**Stepwise mutation of a nanobody against an HTH HARE-type domain-containing protein**

The target was an HTH HARE-type domain-containing protein from Anaerolineae, and the binder was a nanobody; residues are numbered sequentially along each chain.

Target sequence: MKILEPDYNSPPITDQALKILDVLQDKPGEWMKRKEIALALGKRRLTPYDIELLQRLCDEKLAEIGKRPNPTPIGFEYAYRAMSED

Starting nanobody sequence: QVQLQESGGGLVQAGGSLRLSCAASEHIDGINGGGWFRQAPGKEREFVAAINWLRRSTYYADSVKGRFTISRDNAKRTQYLQMSSLKPEDTAVYYCAASTSIYVSLRPEDYAYWGQGTQVTVSS

The predicted pose of the binder on its target:
Amino acid sequence: MKILEPDYNSPPITDQALKILDVLQDKPGEWMKRKEIALALGKRRLTPYDIELLQRLCDEKLAEIGKRPNPTPIGFEYAYRAMSED
Amino acid sequence: QVQLQESGGGLVQAGGSLRLSCAASEHIDGINGGGWFRQAPGKEREFVAAINWLRRSTYYADSVKGRFTISRDNAKRTQYLQMSSLKPEDTAVYYCAASTSIYVSLRPEDYAYWGQGTQVTVSS
């Protein structure tokens, strides 16, 4: 038996994106800043490509993005978490 | 074409346990799901278990539910089938399968990559 939703024709999530998703899913319900995600991946910082992959995960509703207040001139920073499964 | 490789099969007494492992002969980017199927002599290949790697969701045939567990190792991109409380009727060739679809499937035709199979024999 095949479990499909209509009109889903999305390219696969790459291994690099899956590593990022795993980081988020290992802390369910927790918001992670970009620096925290980078540390969990063993990096000093996320690359522009990593940010694109985070956006793809959000587009597929595997993750979500939020804004967190901070004391910078911009006044916020981005954070991400895995989409919860009910 | 890339082939999956099962390991961990063999002969085991009824009530025993085995863990099957599944790895690709070369790296495949974009595997988003996995499955296990089995085929006994003279029977059609039947669904055993599936996992969606993205949503960490699992699905089982009724005949194995509560006894078998499908999982994956995030670091190694390897999937496993833990078989417990084995019965003689579990005797079959077990095949691993992999999919690049973001959705899970219970049908063999929806999997792009297959292993050659590993024999599991459960003696009474």

Every structure and every effect on binding described here was computed, not measured.

The first candidate carried p.Ile31Asn in CDR1 of the starting nanobody. Ile31 had made only loose contact with the target's Asp15 and Leu18. With the mutation swapped in, the binder was predicted to end up far weaker, and the starting design was kept. Asn31 had no steady contact with the target. Elsewhere, the binder's Asn32 lost its packing on Pro12 and its Arg72 lost a salt bridge with Asp22, although Ile102 gained packing on Glu60. A polar side chain probably suited this spot less well than a greasy one.

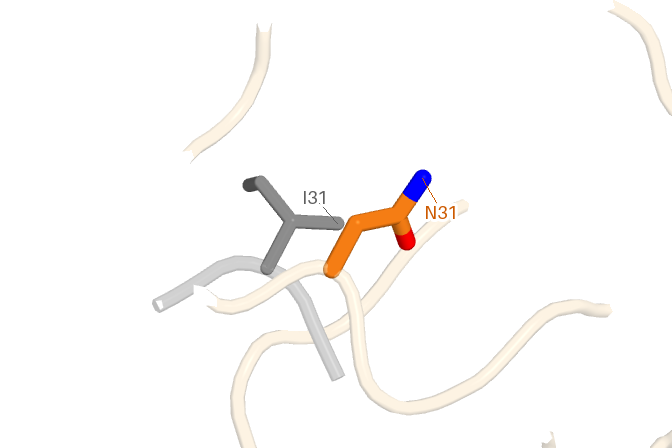
Close-up of p.Ile31Asn, with the old side chain in gray and the new one in orange; target residues would be blue, but none is close enough to be drawn. The close-ups each come from a single predicted structure, whose polar contacts are dashed; the text counts only contacts that most of the models share.

The next candidate combined p.Ile28Leu/p.Asn32Tyr in CDR1 with p.Arg107Lys in CDR3. Ile28 had brushed the target's Asp15, Arg107 had no steady contact, and Asn32 had packed on Pro12 and Ile13 while its side chain hydrogen-bonded to the backbone of Ile13. The triple variant was expected to bind the target far less tightly than the best design so far, which remained the starting nanobody. The model could not place the variant reliably, so its new contacts are unknown. Tyr32 may have been too bulky for the place Asn32 had filled, but the three mutations were not separated.

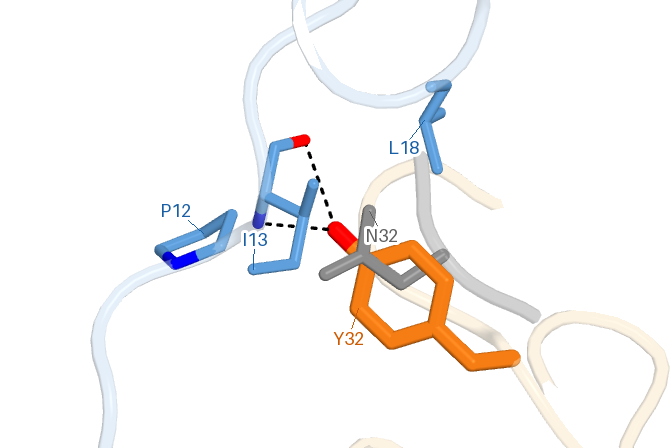
Close-up of p.Asn32Tyr, with the target's Pro12, Ile13 and Leu18.

Position 32 was changed again in p.Gly30Pro/p.Asn32Glu/p.Arg107Lys. Gly30 had offered a backbone hydrogen bond to the target's Asp15, and Asn32 had made the contacts with Pro12 and Ile13 already described. Taken together, these mutations seemed to hurt predicted binding badly, and the starting design stood. Again no reliable placement was available. Glu32 would have put a negative charge near the target's Asp15, a plausible but unisolated source of trouble.

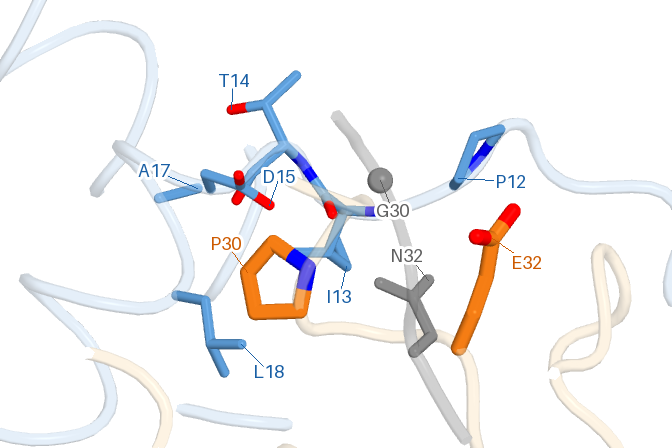
Close-up of p.Gly30Pro and p.Asn32Glu, the variant laid onto the earlier design's pose, with the target's Pro12, Ile13, Thr14, Asp15, Ala17 and Leu18.

The following candidate was p.Arg56Lys/p.Ile102Arg/p.Ser105Asn. In CDR2, Arg56 had formed salt bridges with the target's Asp22 and Asp26, and had both hydrogen-bonded to and packed on Gln25. In CDR3, Ile102 had lain loosely against Ser10, Pro11, Ile13 and Glu60, and Ser105 had grazed Ile3. The variant's predicted engagement with the target faded sharply, so none of the three was carried forward. Its contacts could not be read with confidence. Placing a charged arginine where Ile102 had met partly greasy surroundings may have contributed.

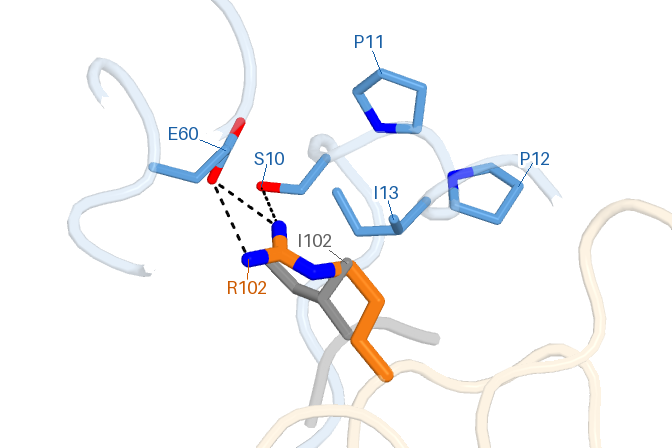
Close-up of p.Ile102Arg, with the target's Ser10, Pro11, Pro12, Ile13 and Glu60.

Next came p.Trp53Val/p.Ser101Gly/p.Tyr111Trp. Trp53, in CDR2, had touched the target's Leu18 and Gln25 only lightly; Ser101 and Tyr111, in CDR3, had no steady contact. In this model, the mutations appeared to leave the binder better at binding the target, and all three were carried forward. The pose shifted. Val53 now packed on Leu18, while Gly30 lost its backbone hydrogen bond to Asp15 and Asn32 its packing on Pro12 and Ile13. A compact greasy side chain may have met Leu18 more closely than the large tryptophan, though the gain belongs to the set.

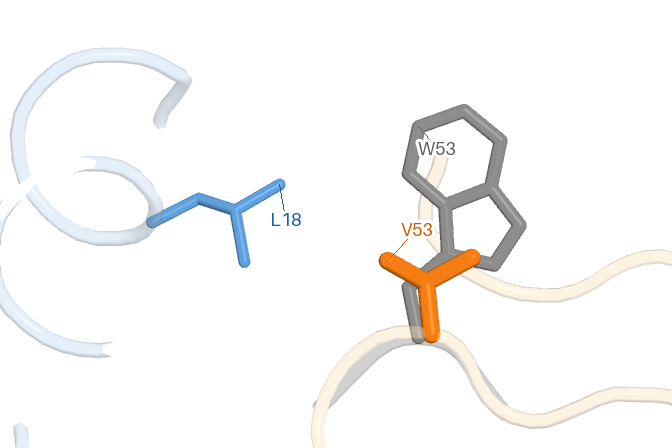
Close-up of p.Trp53Val, with the target's Leu18.

On this new background, p.Tyr59Trp was tested in CDR2. After the shift in pose, Tyr59 packed on the target's Met1. With tryptophan installed, the binder was predicted to prove inferior, and Tyr59 was retained. Trp59 still packed on Met1 and added Lys2, so the contacts do not explain the loss; the larger ring may simply have fitted less comfortably.

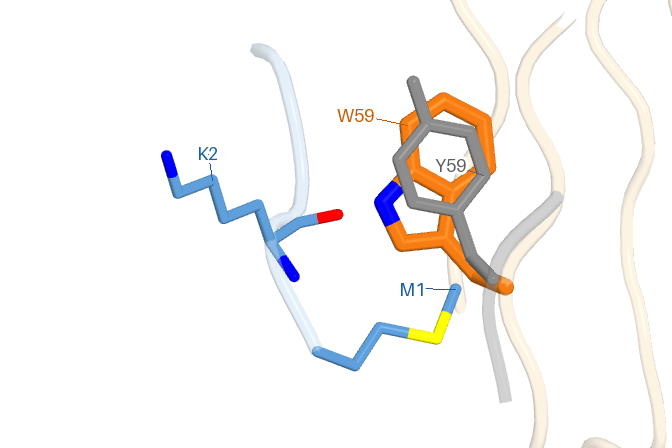
Close-up of p.Tyr59Trp, with the target's Met1 and Lys2.

The p.Tyr103Asp candidate altered a CDR3 residue that had packed on the target's Leu4. Swapping it in was predicted to give a stronger binder, and Asp103 joined the best design so far. Asp103 still packed on Leu4, and the binder's Ile102 gained packing on Leu62. Relief from the bulk of tyrosine is one possible reason.

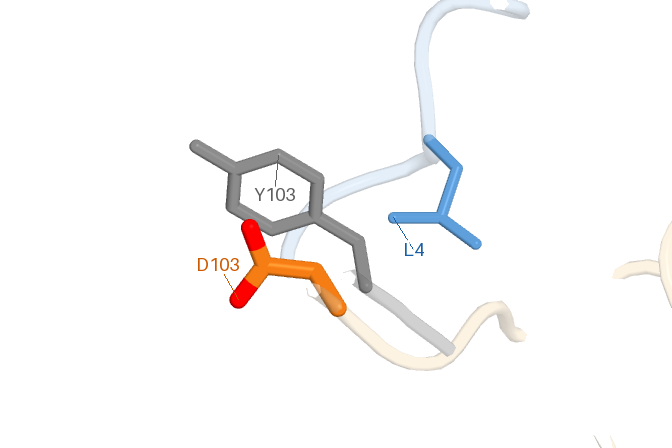
Close-up of p.Tyr103Asp, with the target's Leu4.

In p.Leu106Thr, the CDR3 residue replaced had packed on the target's Met1. The variant was expected to bind about as well as the best design so far, and was not adopted. Thr106 also packed on Met1, which may be why the exchange of a greasy side chain for a smaller, more polar one cost so little.

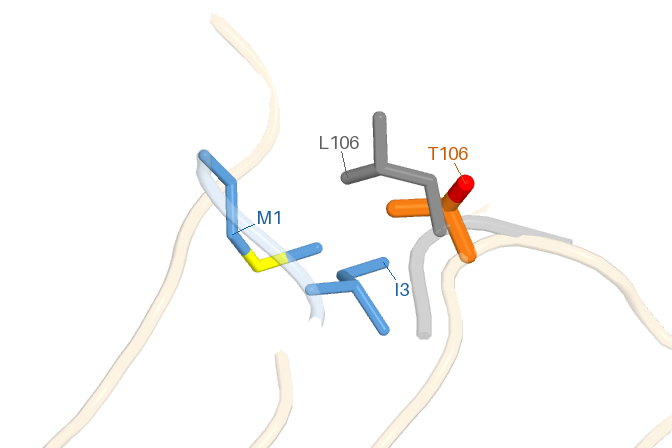
Close-up of p.Leu106Thr, with the target's Met1 and Ile3.

Position 59 was revisited with p.Tyr59Arg, again replacing a tyrosine that packed on the target's Met1. The mutation seemed not to matter noticeably for predicted binding, and Tyr59 stayed. Arg59 had no steady contact with the target, which suggests that the packing on Met1 contributed little.

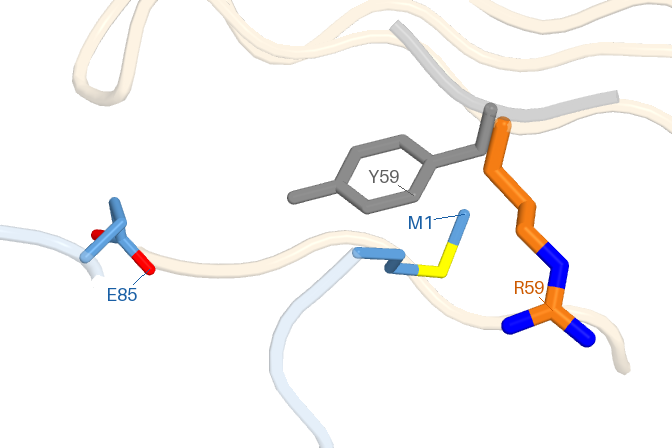
Close-up of p.Tyr59Arg, with the target's Met1 and Glu85.

The p.Ser105Gly candidate removed a small CDR3 side chain that now packed on the target's Leu4. Predicted engagement remained about steady, and Ser105 was kept. Gly105 only grazed Ile3 and Pro6, but the binder's Arg55 gained packing on Leu4, Tyr59 on Ile3 and Asp110 on Pro6. These gains may have offset the lost contact.

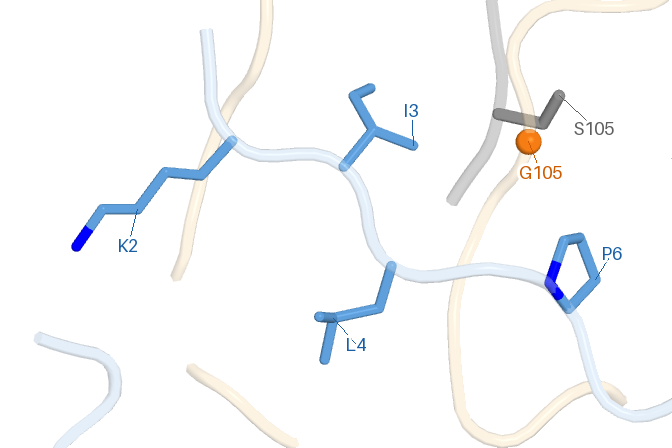
Close-up of p.Ser105Gly, with the target's Lys2, Ile3, Leu4 and Pro6.

The next candidate joined p.Val53Gln/p.Ser105Ile/p.Asp110Ile. Val53 had packed on the target's Leu18, Ser105 had packed on Leu4, and Asp110 had lightly touched Ile3 and Leu4. In this model, the combination appeared to leave the binder far worse at binding, and it was not carried forward. Gln53 touched Leu18 and Gln25 only loosely, while Ile105 and Ile110 had no steady contact. Tyr59, Thr100 and Ile102 also lost packing on Met1, Pro12 and Leu62, respectively, despite a regained backbone hydrogen bond from Gly30 to Asp15. Polar Gln53 may have suited Leu18 poorly, but the mutations came together.

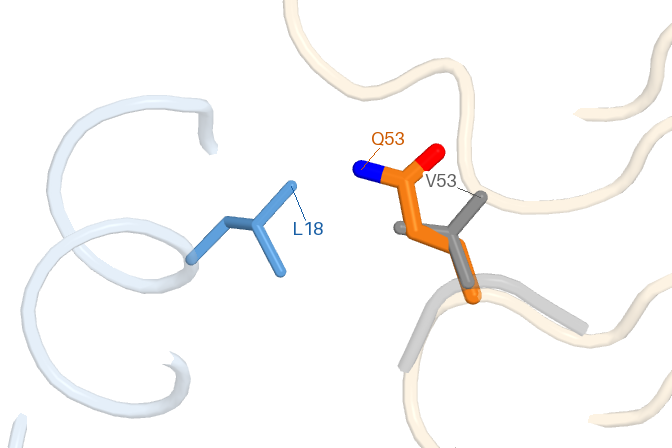
Close-up of p.Val53Gln, with the target's Leu18.

In p.Asp29Gly/p.Leu54Ile/p.Tyr59Phe, the first residue replaced had packed on the target's Thr14 and Asp15, and its side chain had hydrogen-bonded to the backbone of Asp15, despite the like charge nearby. Leu54 had packed on Ile13, Leu21 and Leu62, with a backbone hydrogen bond to Gln25; Tyr59 had packed on Met1. With all three installed, the binder was predicted to prove far inferior, and the previous design was retained. No trustworthy placement was obtained. Glycine could not replace the side-chain hydrogen bond of Asp29, but its share of the loss is unknown.

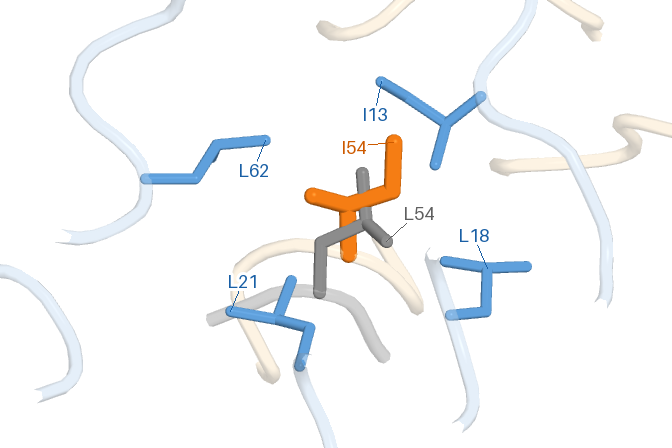
Close-up of p.Leu54Ile, with the target's Ile13, Leu18, Leu21 and Leu62.

The p.Gly33Val candidate changed a CDR1 residue without steady target contact. Swapped in, it was predicted to leave binding about the same, and it was not adopted. Val33 made no steady contact either, although Asp110 gained packing on the target's Pro6. The position seemed to tolerate a modest greasy side chain.

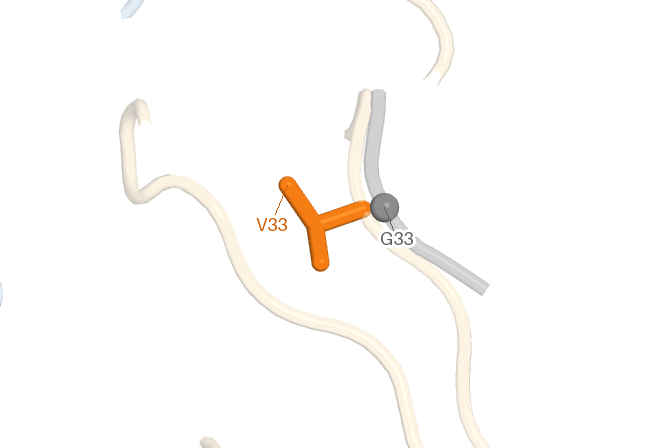
Close-up of p.Gly33Val; no target residue is close enough to be drawn.

With p.Asp103Asn, the CDR3 aspartate packing on the target's Leu4 lost its charge but kept a similar size. The variant was expected to bind about as tightly as the best design so far, and Asp103 remained. Asn103 preserved the packing on Leu4, so the negative charge was probably not essential here.

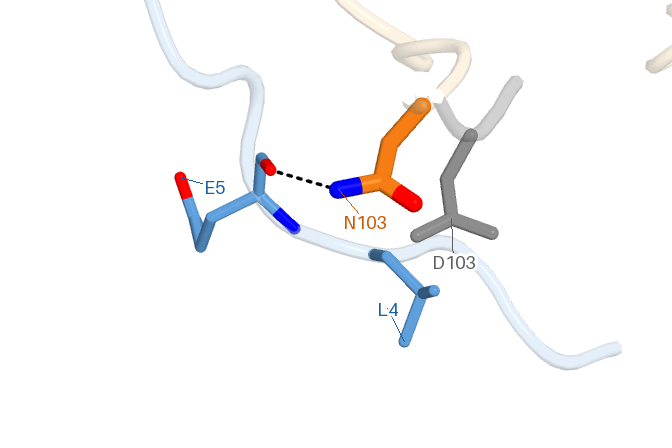
Close-up of p.Asp103Asn, with the target's Leu4 and Glu5.

Two mutations already tried singly returned beside a new one in p.Gly33Val/p.Gly34Leu/p.Tyr59Arg. Gly33 and Gly34 had no steady target contact, and Tyr59 had packed on Met1. Together, the mutations seemed to help predicted binding, and all three were carried forward. None of the new residues held a steady contact. His27 gained packing on the target's Asp15, while Phe47 and Leu106 lost theirs on Met1. Since p.Gly33Val and p.Tyr59Arg had each been roughly neutral alone, the benefit may have come from p.Gly34Leu or from the combination, and the contacts do not settle which.

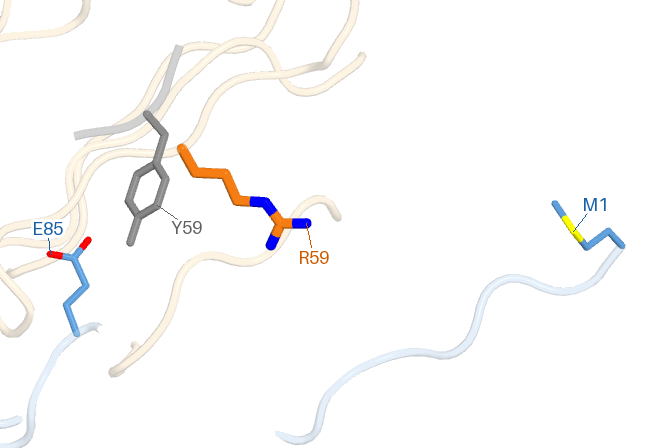
Close-up of p.Tyr59Arg, with the target's Met1 and Glu85.

The next candidate was p.Ser57Thr/p.Ser105Glu/p.Arg107Lys. Ser57, in CDR2, had grazed the target's Glu85; in CDR3, Ser105 had no steady contact, whereas Arg107 now formed a salt bridge with Glu5. Predicted engagement with the target faded, and the mutations were dropped. The pose shifted: Thr57 packed on Glu85, but Glu105 and Lys107 had no steady contact, and His27 lost its packing on Asp15. Loss of the charge pairing with Glu5 may have outweighed the small gain at Thr57.

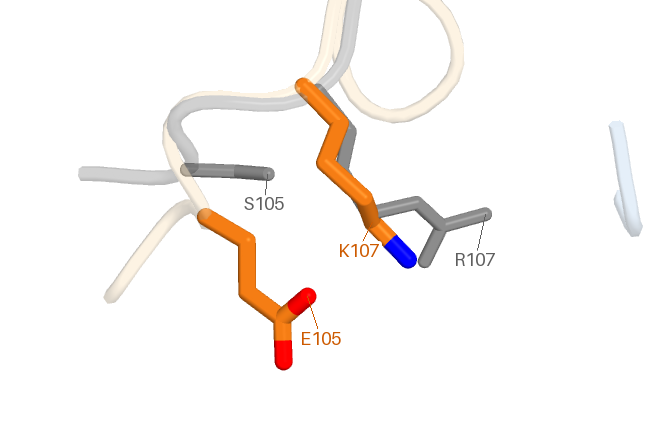
Close-up of p.Arg107Lys and p.Ser105Glu, the old binder laid onto the new pose; no target residue is close enough to be drawn.

Then p.Gly101Pro/p.Asp103Tyr/p.Trp111Phe altered three CDR3 residues, none of which had steady target contact in the current design. In this model, the mutations appeared to leave the binder far worse at binding the target, and the design was left unchanged. The variant could not be placed reliably. Proline restricts the backbone more than glycine does, which may have disturbed the loop, but no single mutation can be blamed.

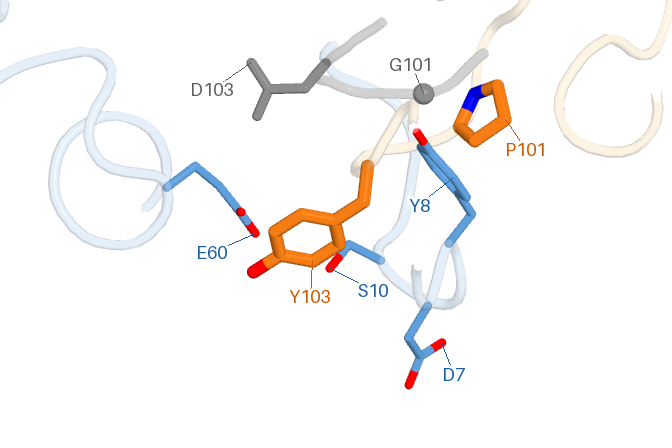
Close-up of p.Asp103Tyr and p.Gly101Pro, the variant laid onto the earlier design's pose, with the target's Asp7, Tyr8, Ser10 and Glu60.

The best design overall was therefore the one carrying p.Gly33Val/p.Gly34Leu/p.Trp53Val/p.Tyr59Arg/p.Ser101Gly/p.Tyr103Asp/p.Tyr111Trp, predicted to bind far better than the starting nanobody.

Final nanobody sequence: QVQLQESGGGLVQAGGSLRLSCAASEHIDGINVLGWFRQAPGKEREFVAAINVLRRSTRYADSVKGRFTISRDNAKRTQYLQMSSLKPEDTAVYYCAASTGIDVSLRPEDWAYWGQGTQVTVSS

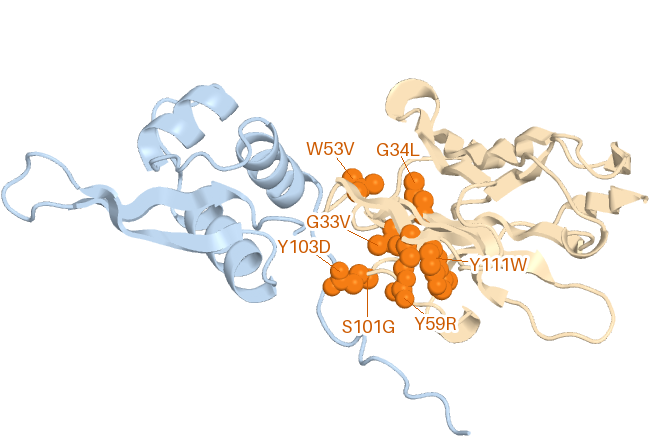
The whole final complex, with the target in pale blue, the binder in pale orange and the side chains that differ from the start as orange spheres.

For this target, the predictions favor a binder that combines greasy contacts with well-placed positive charge. In the final model, CDR2 carries much of the interface: Val53 packs on the target's Leu18, Leu54 on Ile13, Leu21 and Leu62, and Arg56 pairs with Asp22 and Asp26. A compact greasy residue is favored at 53 and a greasy one at 54, with arginine at 56, although the alternatives there were tested only in combinations. In CDR1, Asp29 and Asn32 use their side chains to hydrogen-bond to the backbones of Asp15 and Ile13; keeping both is the cautious choice, since their replacements also came in groups. Ile31 is better supported, because asparagine alone was predicted to be far weaker.

In CDR3, Ile102 packs on Ile13, Glu60 and Leu62, which favors a greasy side chain, and Arg107 pairs with Glu5, which favors arginine. Position 103 favors aspartate or asparagine over tyrosine. Position 105 tolerated glycine, while larger replacements appeared only in weaker combinations. Position 59 accepted tyrosine or arginine, but tryptophan was predicted to be worse. The main things to avoid are polar replacement at 31, added bulk at 59 and 103, and, more tentatively, loss of the arginines facing the target's acidic residues or proline at 30 and 101.